The target is a bacterial hemerythrin-like domain-containing protein.

Target sequence: METIYDALRESHETQRSLCKRLLRTKPGTGSRDDIFKALYVELEAHAAAEERFLYAPILMDDNGLSPSRHALAEHHEIEEMLEDLQSEPSNSPGWLAQAKALSKKVHHHLREEEKKFFQASGKILTDAQKTKLAKQYRRDFERMKKVLA

Starting nanobody, numbered sequentially along the chain: QVQLVESGGGVVQTGDSLMLSCTVSGHISDDDPFGWFRQTPRKQREFVAAIAILNDITIYGNSVKGRFTVSRDNAKNMVYLRMNSLKPEDTAVYFCAVNVLPLLLRRREGLKFYWGQGTQVTVSS

Computed backbone of the complex, before any changes:
Amino acid sequence: METIYDALRESHETQRSLCKRLLRTKPGTGSRDDIFKALYVELEAHAAAEERFLYAPILMDDNGLSPSRHALAEHHEIEEMLEDLQSEPSNSPGWLAQAKALSKKVHHHLREEEKKFFQASGKILTDAQKTKLAKQYRRDFERMKKVLA
Amino acid sequence: QVQLVESGGGVVQTGDSLMLSCTVSGHISDDDPFGWFRQTPRKQREFVAAIAILNDITIYGNSVKGRFTVSRDNAKNMVYLRMNSLKPEDTAVYFCAVNVLPLLLRRREGLKFYWGQGTQVTVSS
Repeated sequence: METIYDALRESHETQRSLCKRLLRTKPGTGSRDDIFKALYVELEAHAAAEERFLYAPILMDDNGLSPSRHALAEHHEIEEMLEDLQSEPSNSPGWLAQAKALSKKVHHHLREEEKKFFQASGKILTDAQKTKLAKQYRRDFERMKKVLA
Repeated sequence: QVQLVESGGGVVQTGDSLMLSCTVSGHISDDDPFGWFRQTPRKQREFVAAIAILNDITIYGNSVKGRFTVSRDNAKNMVYLRMNSLKPEDTAVYFCAVNVLPLLLRRREGLKFYWGQGTQVTVSS
């Protein structure tokens, strides 16, 4: 049965793909704007659902608090980077450099979660809870994607 | 402002049961997790149990699994800790806490913990 980690990894792969595609776009093309919007929606919906259905359940635990606090700080940093990119036309000087910085931060965050956070949370949650949270995450993730589109 | 007030502490015997209550006032969301913690003079504050109401997920510290149960009654703004099969090692001041989570990715505040004043539980041999 699908776990919360399986569901989150699916979004992680989508985020990696969108980051790579974004960095290959030409300035001022509609393709860049479309890919950035898709990345924005994926990142925002993923983080919101992840906070509600992975971080919140575990953060009170002695072994969940520090990782959750760190992960939330990284979500905030990513949000600030997204806001900066949204504030300028995608053909602006330095836009691509900022998109590269976003991609680097996203990759760092995803790798850290997959290598450390998922293991820590896996020791806190039961197998039944992991499958329950997967369903709840997916429902909220899809809802959030529609709200943000 | 969120305020938390614990009650139900006292002196009991090994093997007894006890229920702690936490009255919650102020503005909180169903998403905000609640927890119980405990502290003895010699140790750092220890996690006991948590509940995330929205998804009905409960988490327990290893030393209390199978003996303690956390629950919440939203209509009464109450959080409970039922403690069964109490041992002298469970003697501590018990604290209720809530963590008010960011509602959106754009929050600049970190996690905000609100704590009650604590209630003493003493388990005699």

All structures and binding effects described here are computed predictions, not laboratory measurements.

Round 1. In the binder, Phe34 grazes target Met60, Leu54 rests against target Phe53, and Phe113 against target Met60 and Leu65. What happens to binding with Phe34→Val, Leu54→Tyr and Phe113→Val?

Prediction: Binding probably deteriorates sharply, and no reliable complex emerges. Shrinking two aromatic side chains may remove support around Met60, though the three effects cannot be separated. The starting nanobody remains the parent sequence, the best design so far and the basis for the next round.

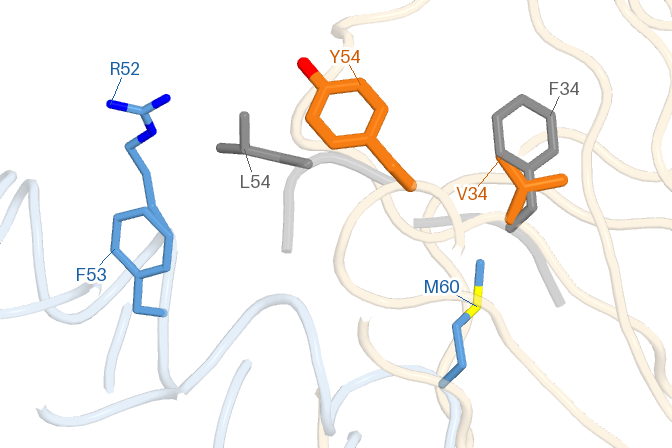
Leu54→Tyr and Phe34→Val overlaid on the parent's pose near target Arg52, Phe53 and Met60, with old side chains gray, new ones orange and target residues blue. These views use one predicted model apiece and draw its polar contacts as dashes; the description keeps to bonds found in a majority of the models.

Round 2. Binder Gly35 skims target Met60, Ile59 meets target Asp61 and Ile124, and Leu111 meets target Leu59, Arg69 and Leu72. Would Gly35→Phe, Ile59→Pro and Leu111→Arg make a stronger or weaker binder?

Prediction: Much weaker, with no dependable pose. Proline may distort the binder's strand, and arginine brings positive charge toward target Arg69. The parent sequence stays.

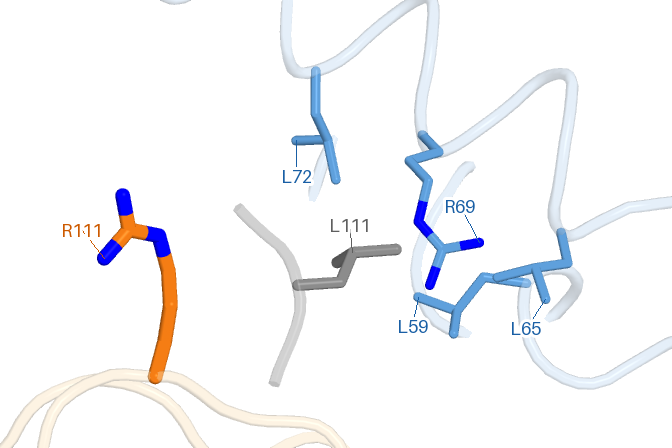
Leu111→Arg overlaid on the parent's pose beside target Leu59, Leu65, Arg69 and Leu72.

Round 3. Binder Gly35, Asp56 and Arg107 lightly touch target Met60, Lys132 and His76, respectively. Statement: Gly35→Lys, Asp56→Leu and Arg107→Leu would impair recognition. True?

Prediction: True, and severely; no convincing complex forms. Such faint contacts explain little, but lysine may not fit where glycine sits. The replacements are dropped.

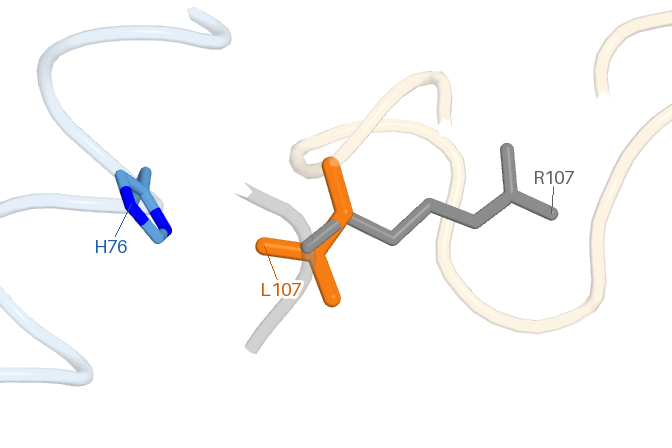
Arg107→Leu beside target His76.

Round 4. Binder Gly35 borders target Met60, Leu105 has no lasting target contact, and Phe113 lies against target Met60 and Leu65. How does binding respond to Gly35→Arg, Leu105→Ile and Phe113→Leu?

Prediction: It probably deteriorates greatly, so the parent sequence stands. Arg35 meets Met60 and forms a salt bridge with target Asp62, but the pose shifts. Binder Phe37 and Phe47 lose Met60, and neither Leu113 nor Ile105 holds a steady contact. The new charge pair and fresh contacts from binder Ala52 and Ile53 apparently cannot make up for the lost aromatic packing.

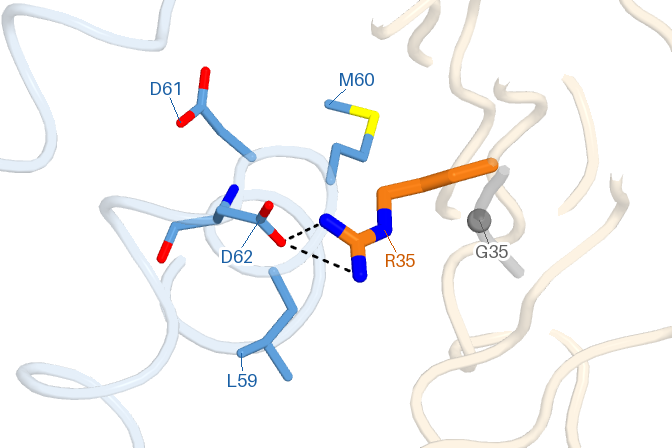
Gly35→Arg near target Leu59, Met60, Asp61 and Asp62.

Round 5. Binder Phe34 brushes target Met60, Ile57 sits against target Pro57, Gln129 and Leu133, and Arg106 has no stable partner on the target. Would Phe34→Met, Ile57→Phe and Arg106→Ala strengthen or weaken binding?

Prediction: Weaken it greatly, leaving no trustworthy pose. A rigid ring may fit poorly in isoleucine's niche, and Phe34 may support the nanobody's own fold. Nothing carries forward.

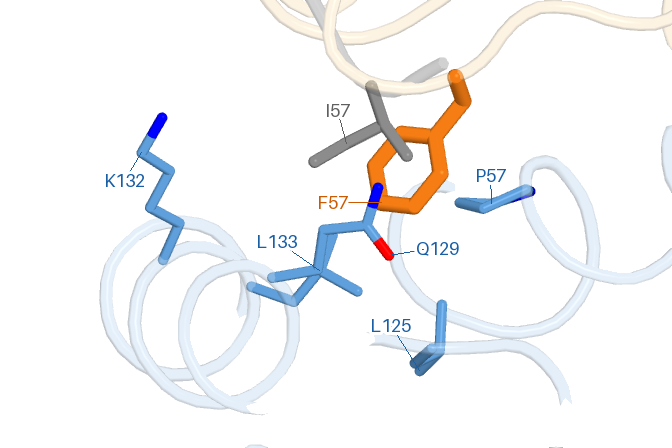
Ile57→Phe among target Pro57, Leu125, Gln129, Lys132 and Leu133.

Round 6. Binder Phe34 and Gly35 just reach target Met60, while Arg108 leans on target His76. Statement: Phe34→Ser, Gly35→Asn and Arg108→Tyr would impair recognition. True?

Prediction: True; recognition suffers badly and the pose is unresolved. Two polar side chains at the base of CDR1, the first binding loop, may unsettle the surface facing Met60. The parent sequence is kept.

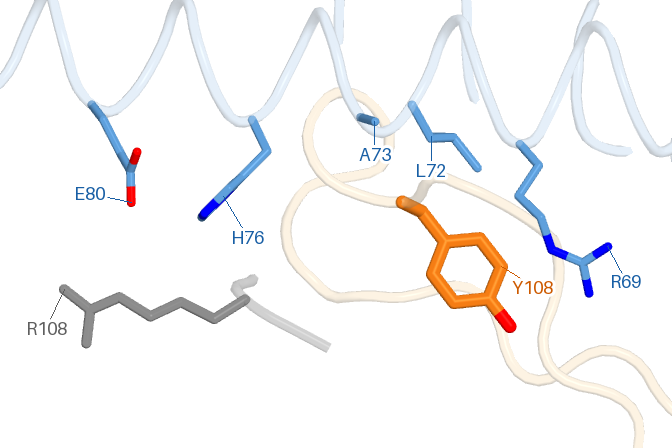
Arg108→Tyr overlaid on the parent's pose near target Arg69, Leu72, His76 and Glu80.

Round 7. Binder Leu54 contacts target Phe53, Asn99 target Leu59 and Met60, and Phe113 target Met60 and Leu65. What happens to binding with Leu54→His, Asn99→Phe and Phe113→Met?

Prediction: Binding probably stays level, and the parent sequence is retained. His54 keeps Phe53, while Met113 holds only Met60. Phe99 covers Leu59, Met60 and Leu65, perhaps compensating for the ring lost at 113. Elsewhere, binder Arg106 gains a salt bridge to target Glu44, while binder Asp31 loses one to target Arg52.

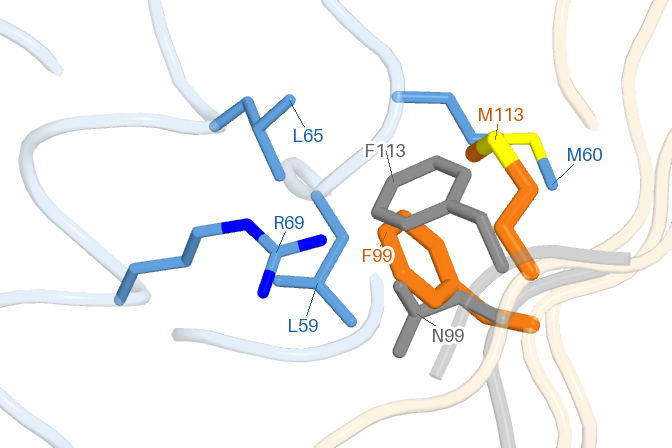
Asn99→Phe and Phe113→Met near target Leu59, Met60, Leu65 and Arg69.

Round 8. Binder Leu54 touches target Phe53, while Leu111 and Phe113 together cover target Leu59, Met60, Leu65, Arg69 and Leu72. Would Leu54→Asn, Leu111→Val and Phe113→Tyr give a stronger or weaker binder?

Prediction: Far weaker, without a credible pose. Valine shortens the reach, and the other two replacements add polar groups against oily surfaces, so any could contribute. All are discarded.

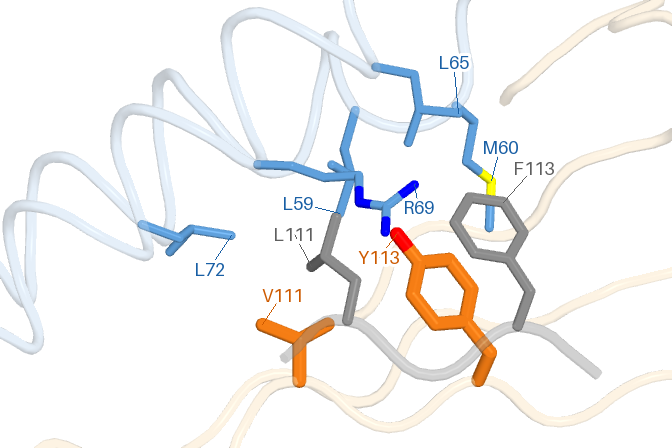
Phe113→Tyr and Leu111→Val near target Leu59, Met60, Leu65, Arg69 and Leu72.

Round 9. Binder Phe34 grazes target Met60. Binder Asn55 meets target Phe53 and Leu133 and makes a backbone hydrogen bond with Lys132, while binder Ile57 meets target Pro57, Gln129 and Leu133. Statement: Phe34→Tyr, Asn55→Tyr and Ile57→Tyr would impair recognition. True?

Prediction: True, by a wide margin, and no reliable pose remains. Two large rings in CDR2 plausibly overcrowd the space by Leu133. The parent sequence is unchanged.

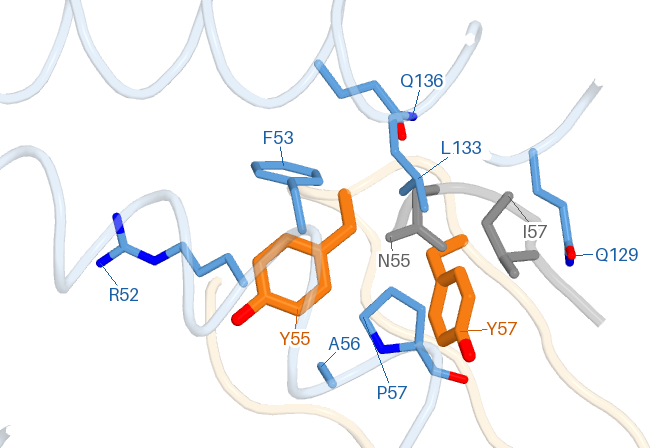
Asn55→Tyr and Ile57→Tyr near target Phe53, Pro57, Gln129, Leu133 and Gln136.

Round 10. In the binder's CDR3, Val98 skims target Met60, Asn99 contacts target Leu59 and Met60, and Leu101 contacts target Ala56 and Leu59. What do Val98→Asn, Asn99→Gln and Leu101→Tyr do to binding?

Prediction: Binding probably deteriorates steeply, with no settled pose. Added polarity and bulk may suit this nonpolar target loop poorly. None is kept.

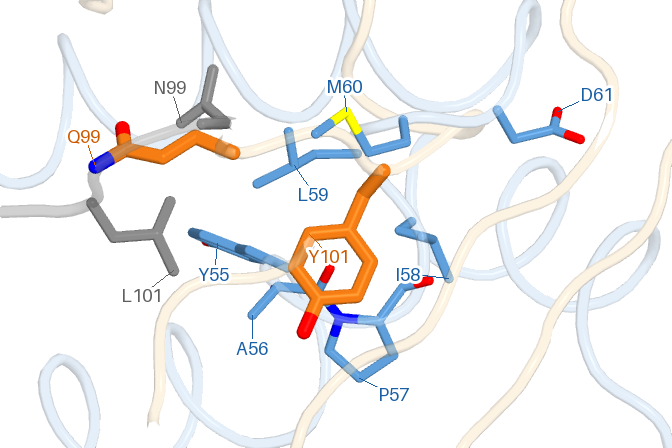
Leu101→Tyr and Asn99→Gln overlaid on the parent's pose near target Ala56, Leu59 and Met60.

Round 11. Binder Gly35 lies at the edge of target Met60, Leu54 against target Phe53, and Arg108 against target His76. Would you expect stronger or weaker binding from Gly35→Pro, Leu54→Trp and Arg108→Lys?

Prediction: Much weaker; the complex cannot be placed with confidence. Proline removes a backbone hydrogen-bond donor, and tryptophan may be too large beside Phe53. The parent sequence holds.

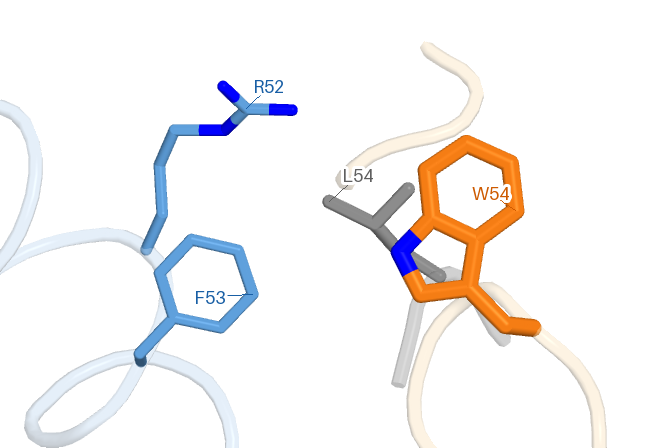
Leu54→Trp overlaid on the parent's pose beside target Arg52 and Phe53.

Round 12. Binder Ala52 brushes target Pro57, Asn99 contacts target Leu59 and Met60, and Leu105 makes no steady contact. Statement: Ala52→Met, Asn99→Met and Leu105→Arg would impair recognition. True?

Prediction: Not true; recognition improves, and this variant becomes the parent sequence. Met52 settles against target Ala56 and Pro57, although binder Ile57 loses Pro57. Met99 keeps Leu59 and Met60, and Arg105 only grazes target Glu44, Glu79, Met144 and Leu148. Exchanging a polar amide for a flexible hydrophobic chain at 99 is a plausible benefit, but is not isolated here.

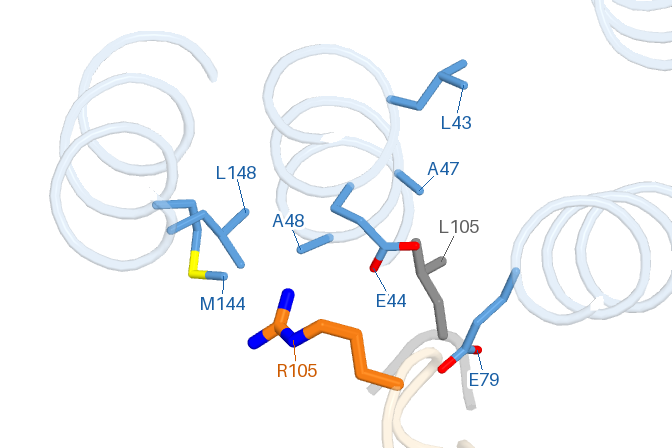
Leu105→Arg near target Glu44, Glu79, Met144 and Leu148.

Round 13. Binder Met52 now lies on target Ala56 and Pro57, Ala97 skims target Met60, and Leu101 meets target Ala56 and Leu59. What happens to binding with Met52→Arg, Ala97→Ile and Leu101→Ile?

Prediction: Binding probably deteriorates drastically, leaving no dependable pose. Arginine puts charge against a nonpolar patch, and the isoleucines add branching close to the backbone, which may crowd CDR3. The round 12 sequence remains the parent.

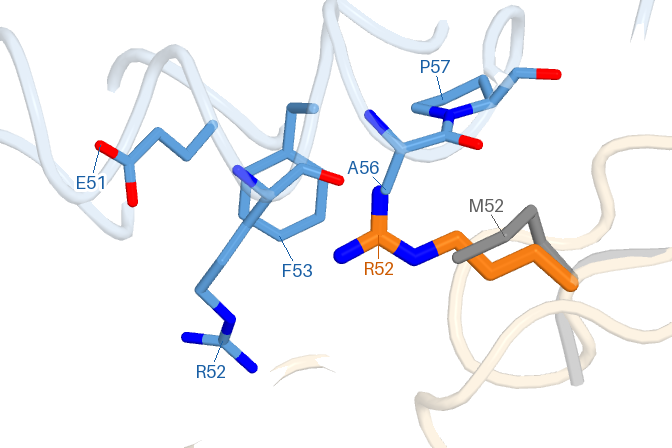
Binder Met52→Arg overlaid on the parent's pose near target Arg52, Phe53, Ala56 and Pro57.

Round 14. Binder Met52 contacts target Ala56 and Pro57, Asn55 hydrogen-bonds with target Lys132 and Gln136, and Arg105 lightly touches target Glu44, Glu79, Met144 and Leu148. Would Met52→Ala, Asn55→Ser and Arg105→Leu make a stronger or weaker binder?

Prediction: Stronger, making this the new parent sequence. Ser55 rests on target Phe53 and makes backbone hydrogen bonds with Lys132 and Gln136. Ala52 keeps Pro57, binder Ile57 regains it, and binder Ile59 gains target Ile58 and Asp61. Leu105 has no lasting contact. Smaller side chains may let CDR2 seat more closely. Positions 52 and 105 are back to their starting residues, so Met99 is all that survives from round 12.

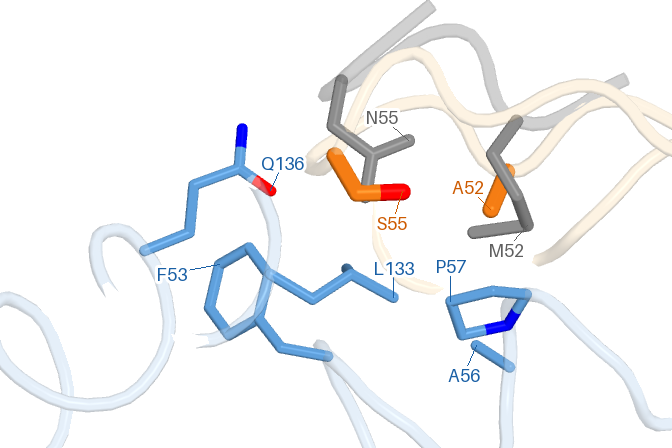
Asn55→Ser and Met52→Ala near target Phe53, Ala56, Pro57, Leu133 and Gln136.

Round 15. Binder Ala52 contacts target Pro57, Ile57 contacts target Pro57, Gln129 and Leu133, and Arg106 has no steady contact. Statement: Ala52→Leu, Ile57→Phe and Arg106→Gly would impair recognition. True?

Prediction: True, and heavily, so the parent sequence stays. Leu52 reaches target Ala56 and Pro57, but Phe57 loses Pro57, and Gly106 makes no steady contact. Binder Ser55 also loses Phe53, and binder Ile59 loses Ile58 and Asp61. The combined bulk may push CDR2 out of place.

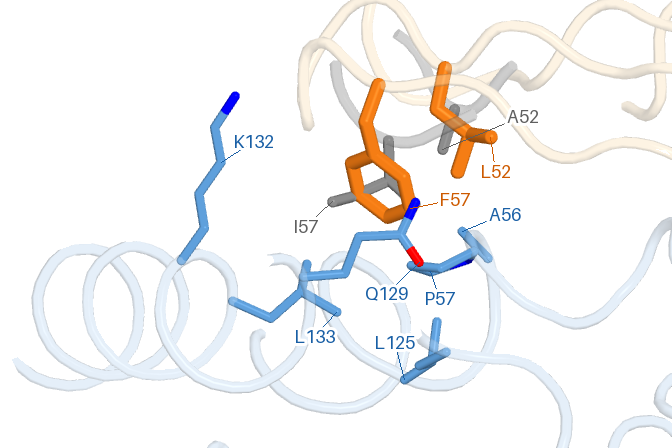
Ile57→Phe and Ala52→Leu near target Ala56, Pro57, Gln129 and Leu133.

The best design overall comes from round 14. It differs from the start only by Asn55→Ser and Asn99→Met, and is predicted to bind far better, with a confidently modelled interface.

Final sequence: QVQLVESGGGVVQTGDSLMLSCTVSGHISDDDPFGWFRQTPRKQREFVAAIAILSDITIYGNSVKGRFTVSRDNAKNMVYLRMNSLKPEDTAVYFCAVMVLPLLLRRREGLKFYWGQGTQVTVSS

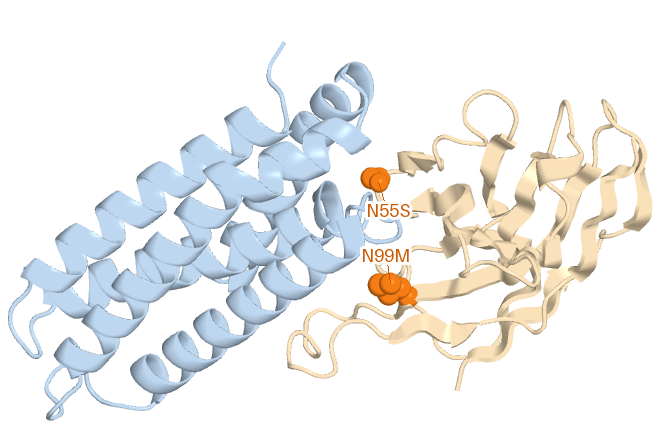
The final complex, with the target pale blue, the binder pale orange and side chains that differ from the start as orange spheres.

For this target, the predictions favor a hydrophobic surface around its loop from Ala56 to Met60 and the neighboring helices. Binder Phe37, Phe47, Ala50 and Phe113 surround target Met60, while Pro33, Met99 and Leu101 cover target Leu59. Binder Met99 and Phe113 also reach target Leu65, and Leu111 lies against target Arg69 and Leu72.

In CDR2, they favor compact side chains: Ala52 and Ile57 against target Pro57, Leu54 and Ser55 against target Phe53, and Ile59 by target Ile124. Polar support comes from backbone hydrogen bonds linking binder Ser55 and Thr58 to the target helix bearing Gln129, Lys132 and Gln136, and from a salt bridge between binder Asp31 and target Arg52.

The predictions disfavor replacing binder Phe34 or Gly35, placing aromatic rings at binder positions 55 or 57, and adding charge against the nonpolar patches. Because replacements always come in groups, these warnings reflect patterns across variants and do not establish the effect of any single change.